The target is the bacterial arsenical resistance operon trans-acting repressor, ArsD.

Target sequence: MATIQVFDPALCCSSGVCGVDVDQALVTFASDVDWLKQNGGQIDRFNLAQQPLAFAENAAVKAFLERSGQEGLPLILVDGELALAGRYPRRAELARWAGISQLAVETKPTSGCCSGSGCC

Starting minibinder sequence: SHSPELRAILRVIRMIIPILQANIRMFKRIIRILKRRGAPGDAEIVRMVKRYLRQTIDNLQELKRRIRRNQ

All structures and binding outcomes here are predicted by computation, and none was measured in an experiment.

## Design 1: L63V

The first template is the starting sequence, where Leu63 in helix 2 rests against the target's Pro52 and Leu53. With L63V, the design is predicted to bind far more weakly. No reliable bound arrangement emerges, perhaps because valine is too short to cover this hydrophobic patch. Leu63 stays.

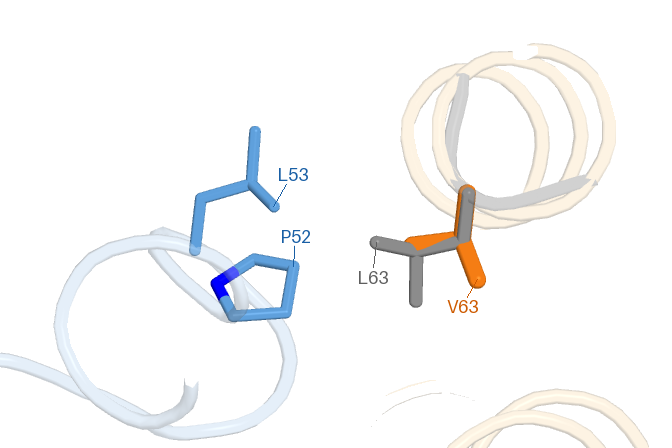
L63V overlaid on the template's pose, with the old side chain gray, the new one orange, and target Pro52 and Leu53 blue. Only one of the repeated predictions is pictured each time, with dashes for its possible hydrogen bonds; the description keeps to bonds found in a majority of the models.

## Design 2: M48V

M48V shortens a helix 2 side chain that contacts Val17 in a target loop. Predicted binding is essentially unchanged. Valine only grazes the target's Ser15, suggesting that the Val17 contact contributes little. The template keeps Met48.

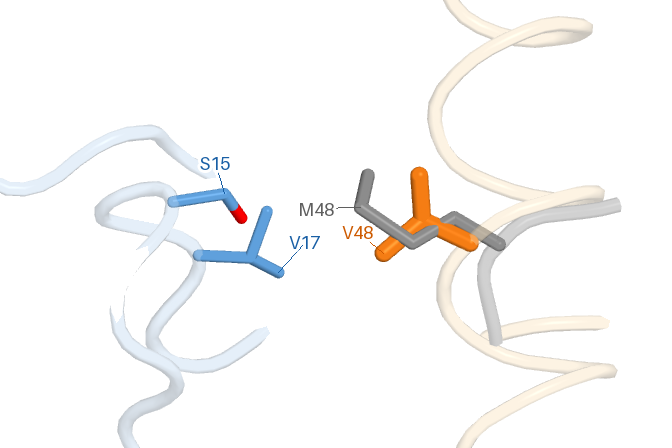
M48V with target Ser15 and Val17.

## Design 3: V12Q

Val12, in binder helix 1, nestles among the target's Ala56, Lys62 and Glu66. V12Q is predicted to destabilize the complex severely. The binder cannot be placed with confidence; a longer, polar side chain probably fits poorly into this close packing. Val12 is retained.

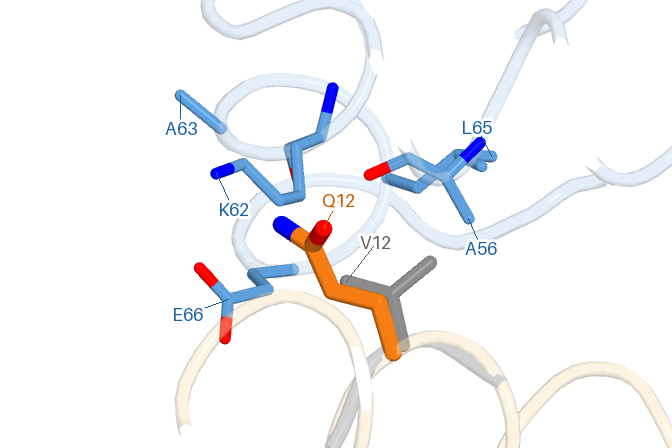
V12Q overlaid on the template's pose, with target Ala56, Lys62, Ala63, Leu65 and Glu66.

## Design 4: R66M

R66M replaces a helix 2 arginine that lies against the target's Leu53 and forms a salt bridge with its Glu57. The predicted effect is negative. Methionine still reaches Leu53, but the bridge disappears, as does binder Ile9's contact with Glu57. Packing alone appears insufficient, and Arg66 stays.

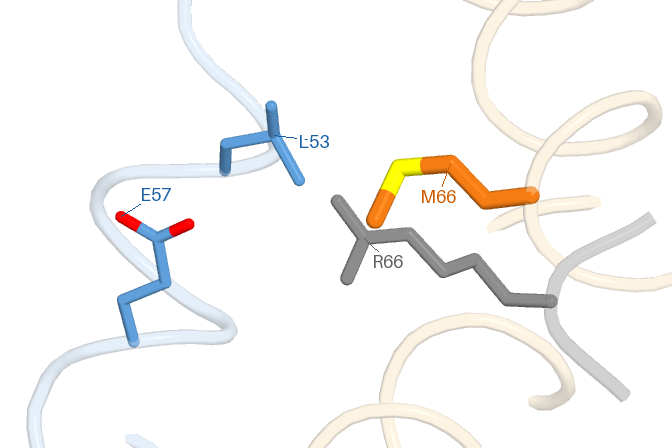
R66M with target Leu53 and Glu57.

## Design 5: R11E

R11E reverses the charge of a helix 1 residue that forms a salt bridge with target Glu66. This design is expected to be a much weaker binder. Glutamate merely brushes target Lys62, while binder Val12 and Ile30 lose touch with target Glu66 and Val20, respectively. Repulsion from Glu66 is a likely cause, and the mutation is dropped.

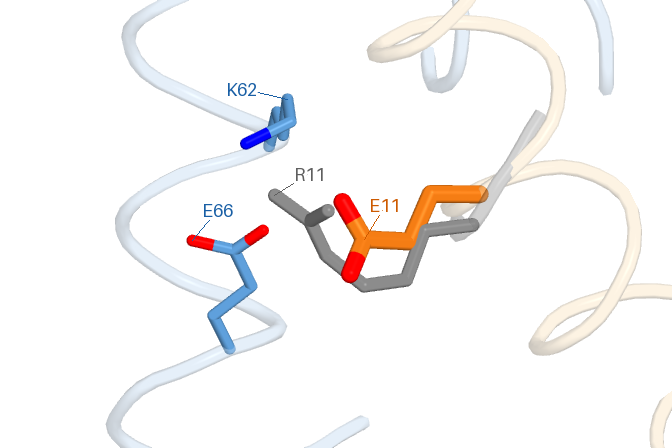
R11E with target Lys62 and Glu66.

## Design 6: I45R

Ile45, in binder helix 2, scarcely reaches the target's Val20. With I45R, the design is predicted to bind more tightly. Arginine hydrogen-bonds to the backbone of target Val17 and Val20, and binder Val49 and Tyr52 gain contact with target Cys18. Its length and hydrogen-bond donors probably suit the loop's exposed carbonyls. This design becomes the template.

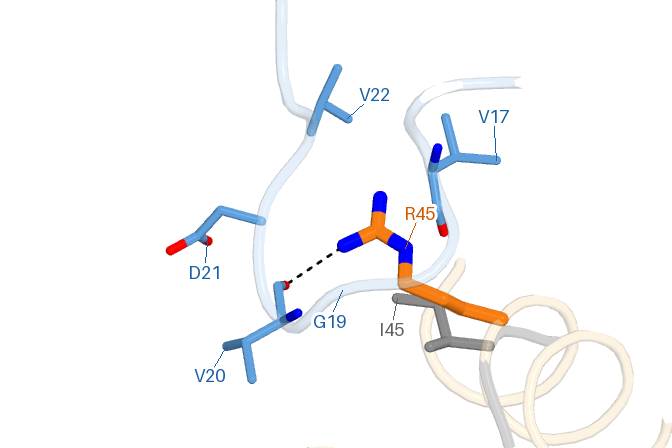
I45R with target Val17, Gly19, Val20, Asp21 and Val22.

## Design 7: T56H

Thr56, in binder helix 2, touches target Ala49 and hydrogen-bonds to the neighboring Gln50. T56H is predicted to be very harmful. Histidine keeps only the Ala49 contact. Although binder Gln55 gains a hydrogen bond to Gln50, binder Tyr52 loses its packing there, and binder Asn59 lets go of target Gln50 and Pro52. The ring may crowd this network, so Thr56 remains.

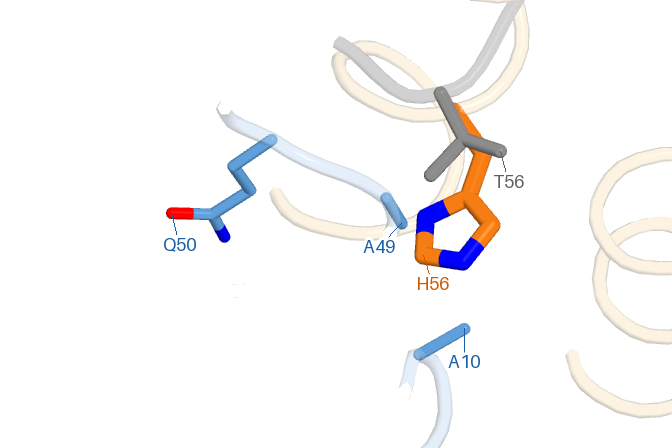
T56H with target Ala10, Ala49 and Gln50.

## Design 8: N59W

N59W enlarges a helix 2 residue that hydrogen-bonds to the backbone of target Ala49 and Gln50 and leans on Pro52. The predicted effect is strongly negative. Tryptophan holds Gln50 and Pro52 and adds target Leu53, but forfeits the Ala49 bond. Helix 1 contacts also shift: binder Leu20 leaves Ala49, and binder Arg11 nears the target's similarly charged Lys62. The bulk probably unsettles the fit. Asn59 is kept.

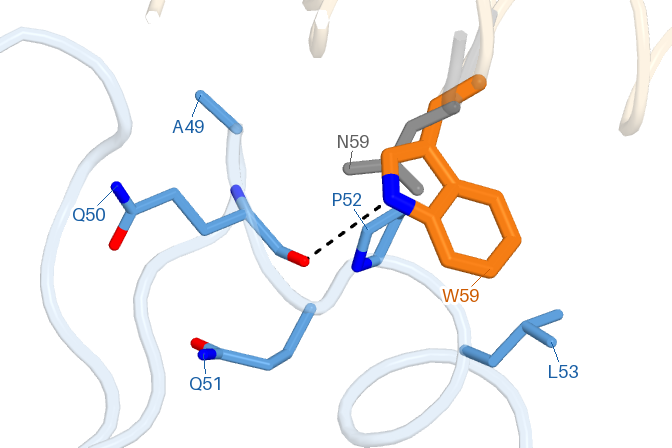
N59W with target Ala49, Gln50, Gln51, Pro52 and Leu53.

## Design 9: L20F

L20F puts an aromatic ring in helix 1, where leucine meets the target's Ala49. The variant is predicted to bind much more weakly. It yields no dependable model of the complex, possibly because the rigid ring lacks room. The template is unchanged.

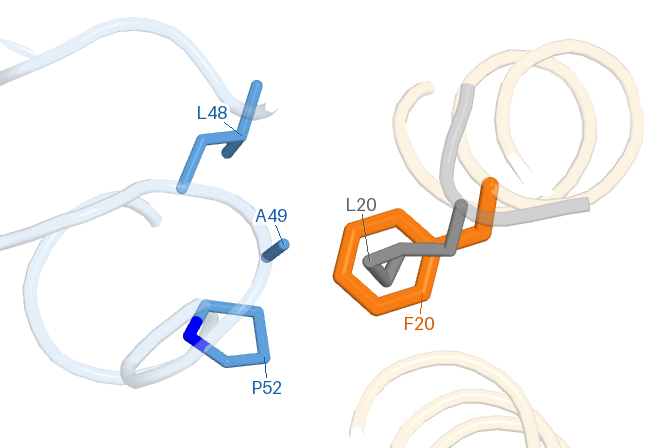
L20F with target Leu48, Ala49 and Pro52.

## Design 10: R45F

R45F replaces the binder arginine that hydrogen-bonds to the backbone of target Val17 and Val20. The mutation is predicted to destabilize the complex greatly. Phenylalanine rests on Val17 without those bonds, and binder Val49 and Tyr52 lose target Cys18. This suggests that arginine's benefit depends on hydrogen bonding more than size. Arg45 stays.

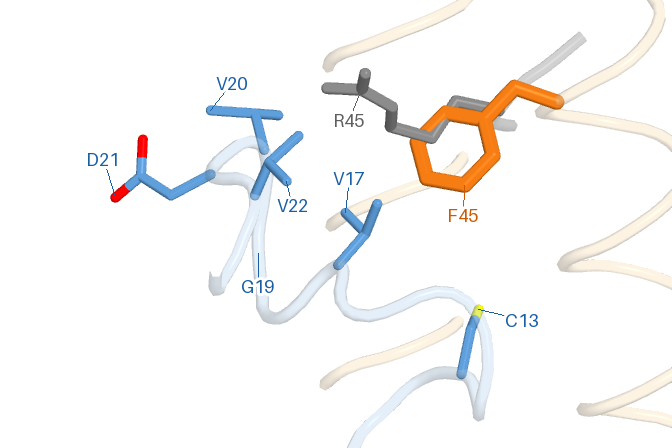
R45F with target Cys13, Val17, Gly19, Val20, Asp21 and Val22.

## Design 11: L20Y

L20Y exchanges the binder leucine beside target Ala49 for tyrosine. A far weaker binder is expected. Its placement on the target is uncertain, but the result suggests that adding a hydroxyl does not make a ring acceptable here. Leu20 is retained.

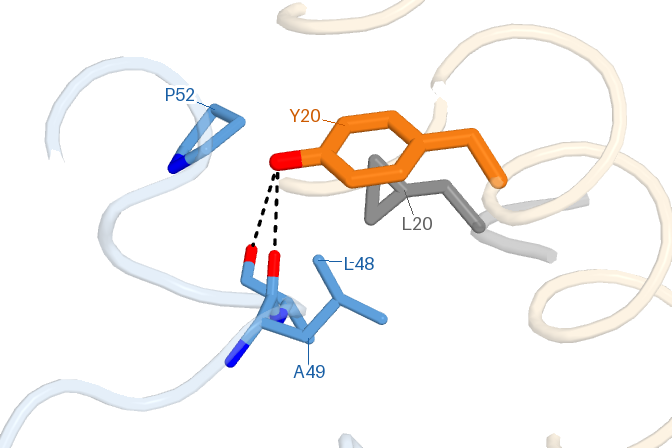
L20Y with target Leu48, Ala49 and Pro52.

## Design 12: D58L

D58L removes a negative charge from helix 2, at a position with no consistent target contact. The mutation is predicted to be helpful. Leucine makes no lasting contact either, though binder Tyr52 gains a backbone hydrogen bond with target Gln50. Direct contacts do not explain the gain; leucine's greater preference for helices may steady this segment. D58L joins I45R in the template.

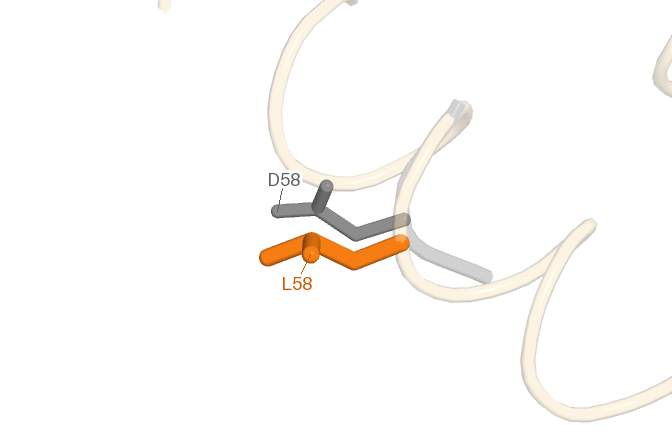
D58L, with no target residue near enough to be drawn.

## Design 13: I16F

Ile16, in binder helix 1, sits against target Leu48 and Pro52. I16F is predicted to be highly harmful. Phenylalanine reaches target Leu48, Phe55, Ala56 and Leu65, and binder Leu20 picks up Pro52. However, binder Ile9, Val12 and Ile19 lose target Ala56, Glu66 and Gln70, respectively. The ring may wedge its neighbors away from the surface. Ile16 stays.

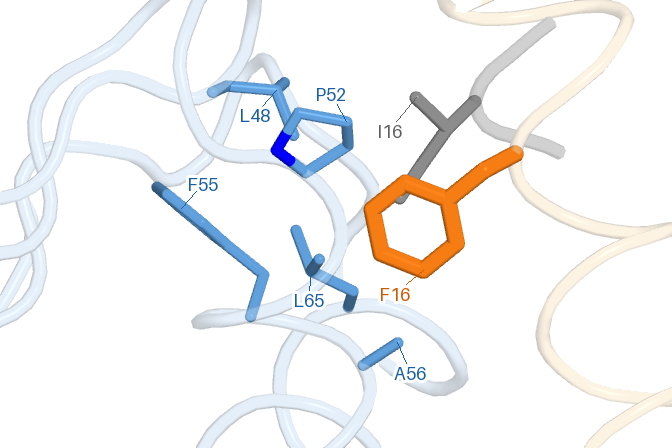
I16F with target Leu48, Pro52, Phe55, Ala56 and Leu65.

## Design 14: L20F

L20F is now made in the template carrying D58L, where binder Leu20 still contacts target Ala49. The predicted effect is again strongly negative. No trustworthy bound structure results, consistent with a lack of space that D58L does not relieve. The mutation is discarded.

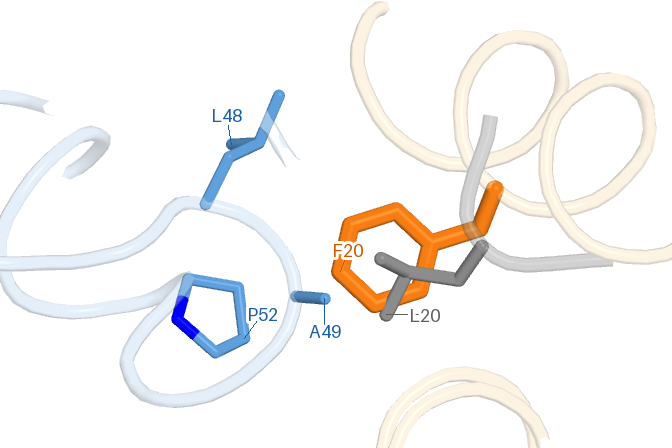
L20F with target Leu48, Ala49 and Pro52.

## Design 15: I9T

I9T introduces a small polar side chain in helix 1, where isoleucine touches target Ala56 and Lys62. It is predicted to stabilize the complex. Threonine stays against Ala56 and hydrogen-bonds to its backbone and to Lys62, while binder Arg45 gains a bond to the backbone of target Asp21. The hydroxyl likely satisfies polar groups that isoleucine could only cover. I9T enters the template.

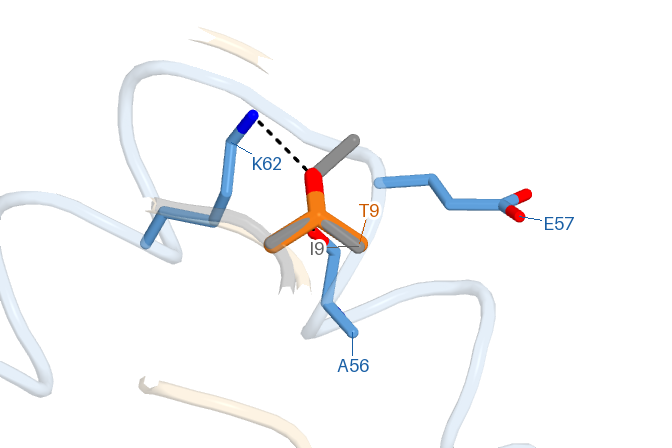
I9T with target Ala56, Glu57 and Lys62.

## Design 16: Y52L

Tyr52, in binder helix 2, contacts target Cys13, Cys18 and Gln50, with a backbone hydrogen bond to the last. Y52L is predicted to be harmless but brings no clear gain. Leucine preserves the Cys18 and Gln50 interactions, so the ring seems dispensable, although the Cys13 contact and the salt bridge from binder Glu5 to target Lys62 are lost. Tyr52 remains.

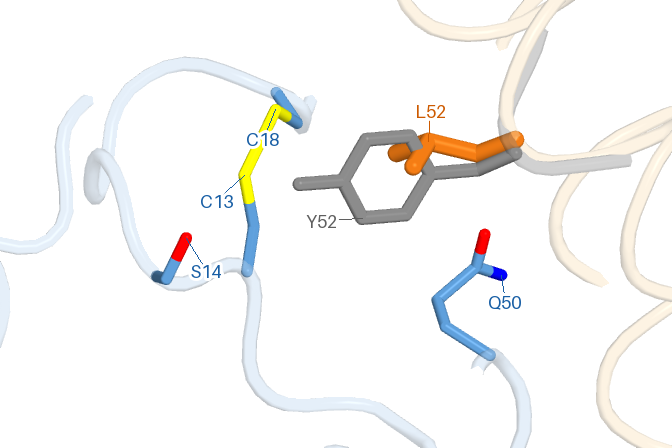
Y52L with target Cys13, Ser14, Cys18 and Gln50.

## The best design and what ArsD favors

Design 15, carrying I9T, I45R and D58L, ranks best overall. It is predicted to bind far more tightly than the starting sequence, with a confidently modelled interface.

Final sequence: SHSPELRATLRVIRMIIPILQANIRMFKRIIRILKRRGAPGDAERVRMVKRYLRQTILNLQELKRRIRRNQ

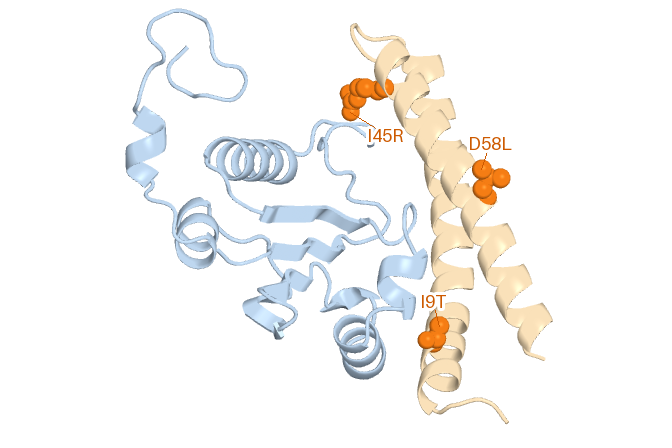
The final complex, with ArsD pale blue, the binder pale orange, and the side chains changed by I9T, I45R and D58L as orange spheres.

The predictions favor closely fitted aliphatic side chains at binder Val12, Ile16, Leu20 and Leu63, covering the target surface around Leu48, Ala49, Pro52, Leu53 and Ala56. Nearby, they favor positive charge at binder Arg11 and Arg66, opposite target Glu66 and Glu57.

Hydrogen bonds, many to the target's backbone, complete the modelled interface. Compact polar residues suit the binder at Thr9, facing target Ala56 and Lys62, and at Thr56 and Asn59, facing target Ala49 and Gln50. A long donor, binder Arg45, suits the target loop from Val17 to Asp21. Leucine is preferred to aspartate at binder position 58, apparently indirectly, while positions 48 and 52 each tolerate the smaller hydrophobic residue tried.

On the binder, the predictions argue against aromatic rings at positions 16, 20, 45, 56 and 59, a longer polar residue at 12, a shorter side chain at 63, and reversing the charge at 11 or removing it at 66. Extra contacts from a larger side chain are no assurance of tighter predicted binding when its neighbors lose theirs.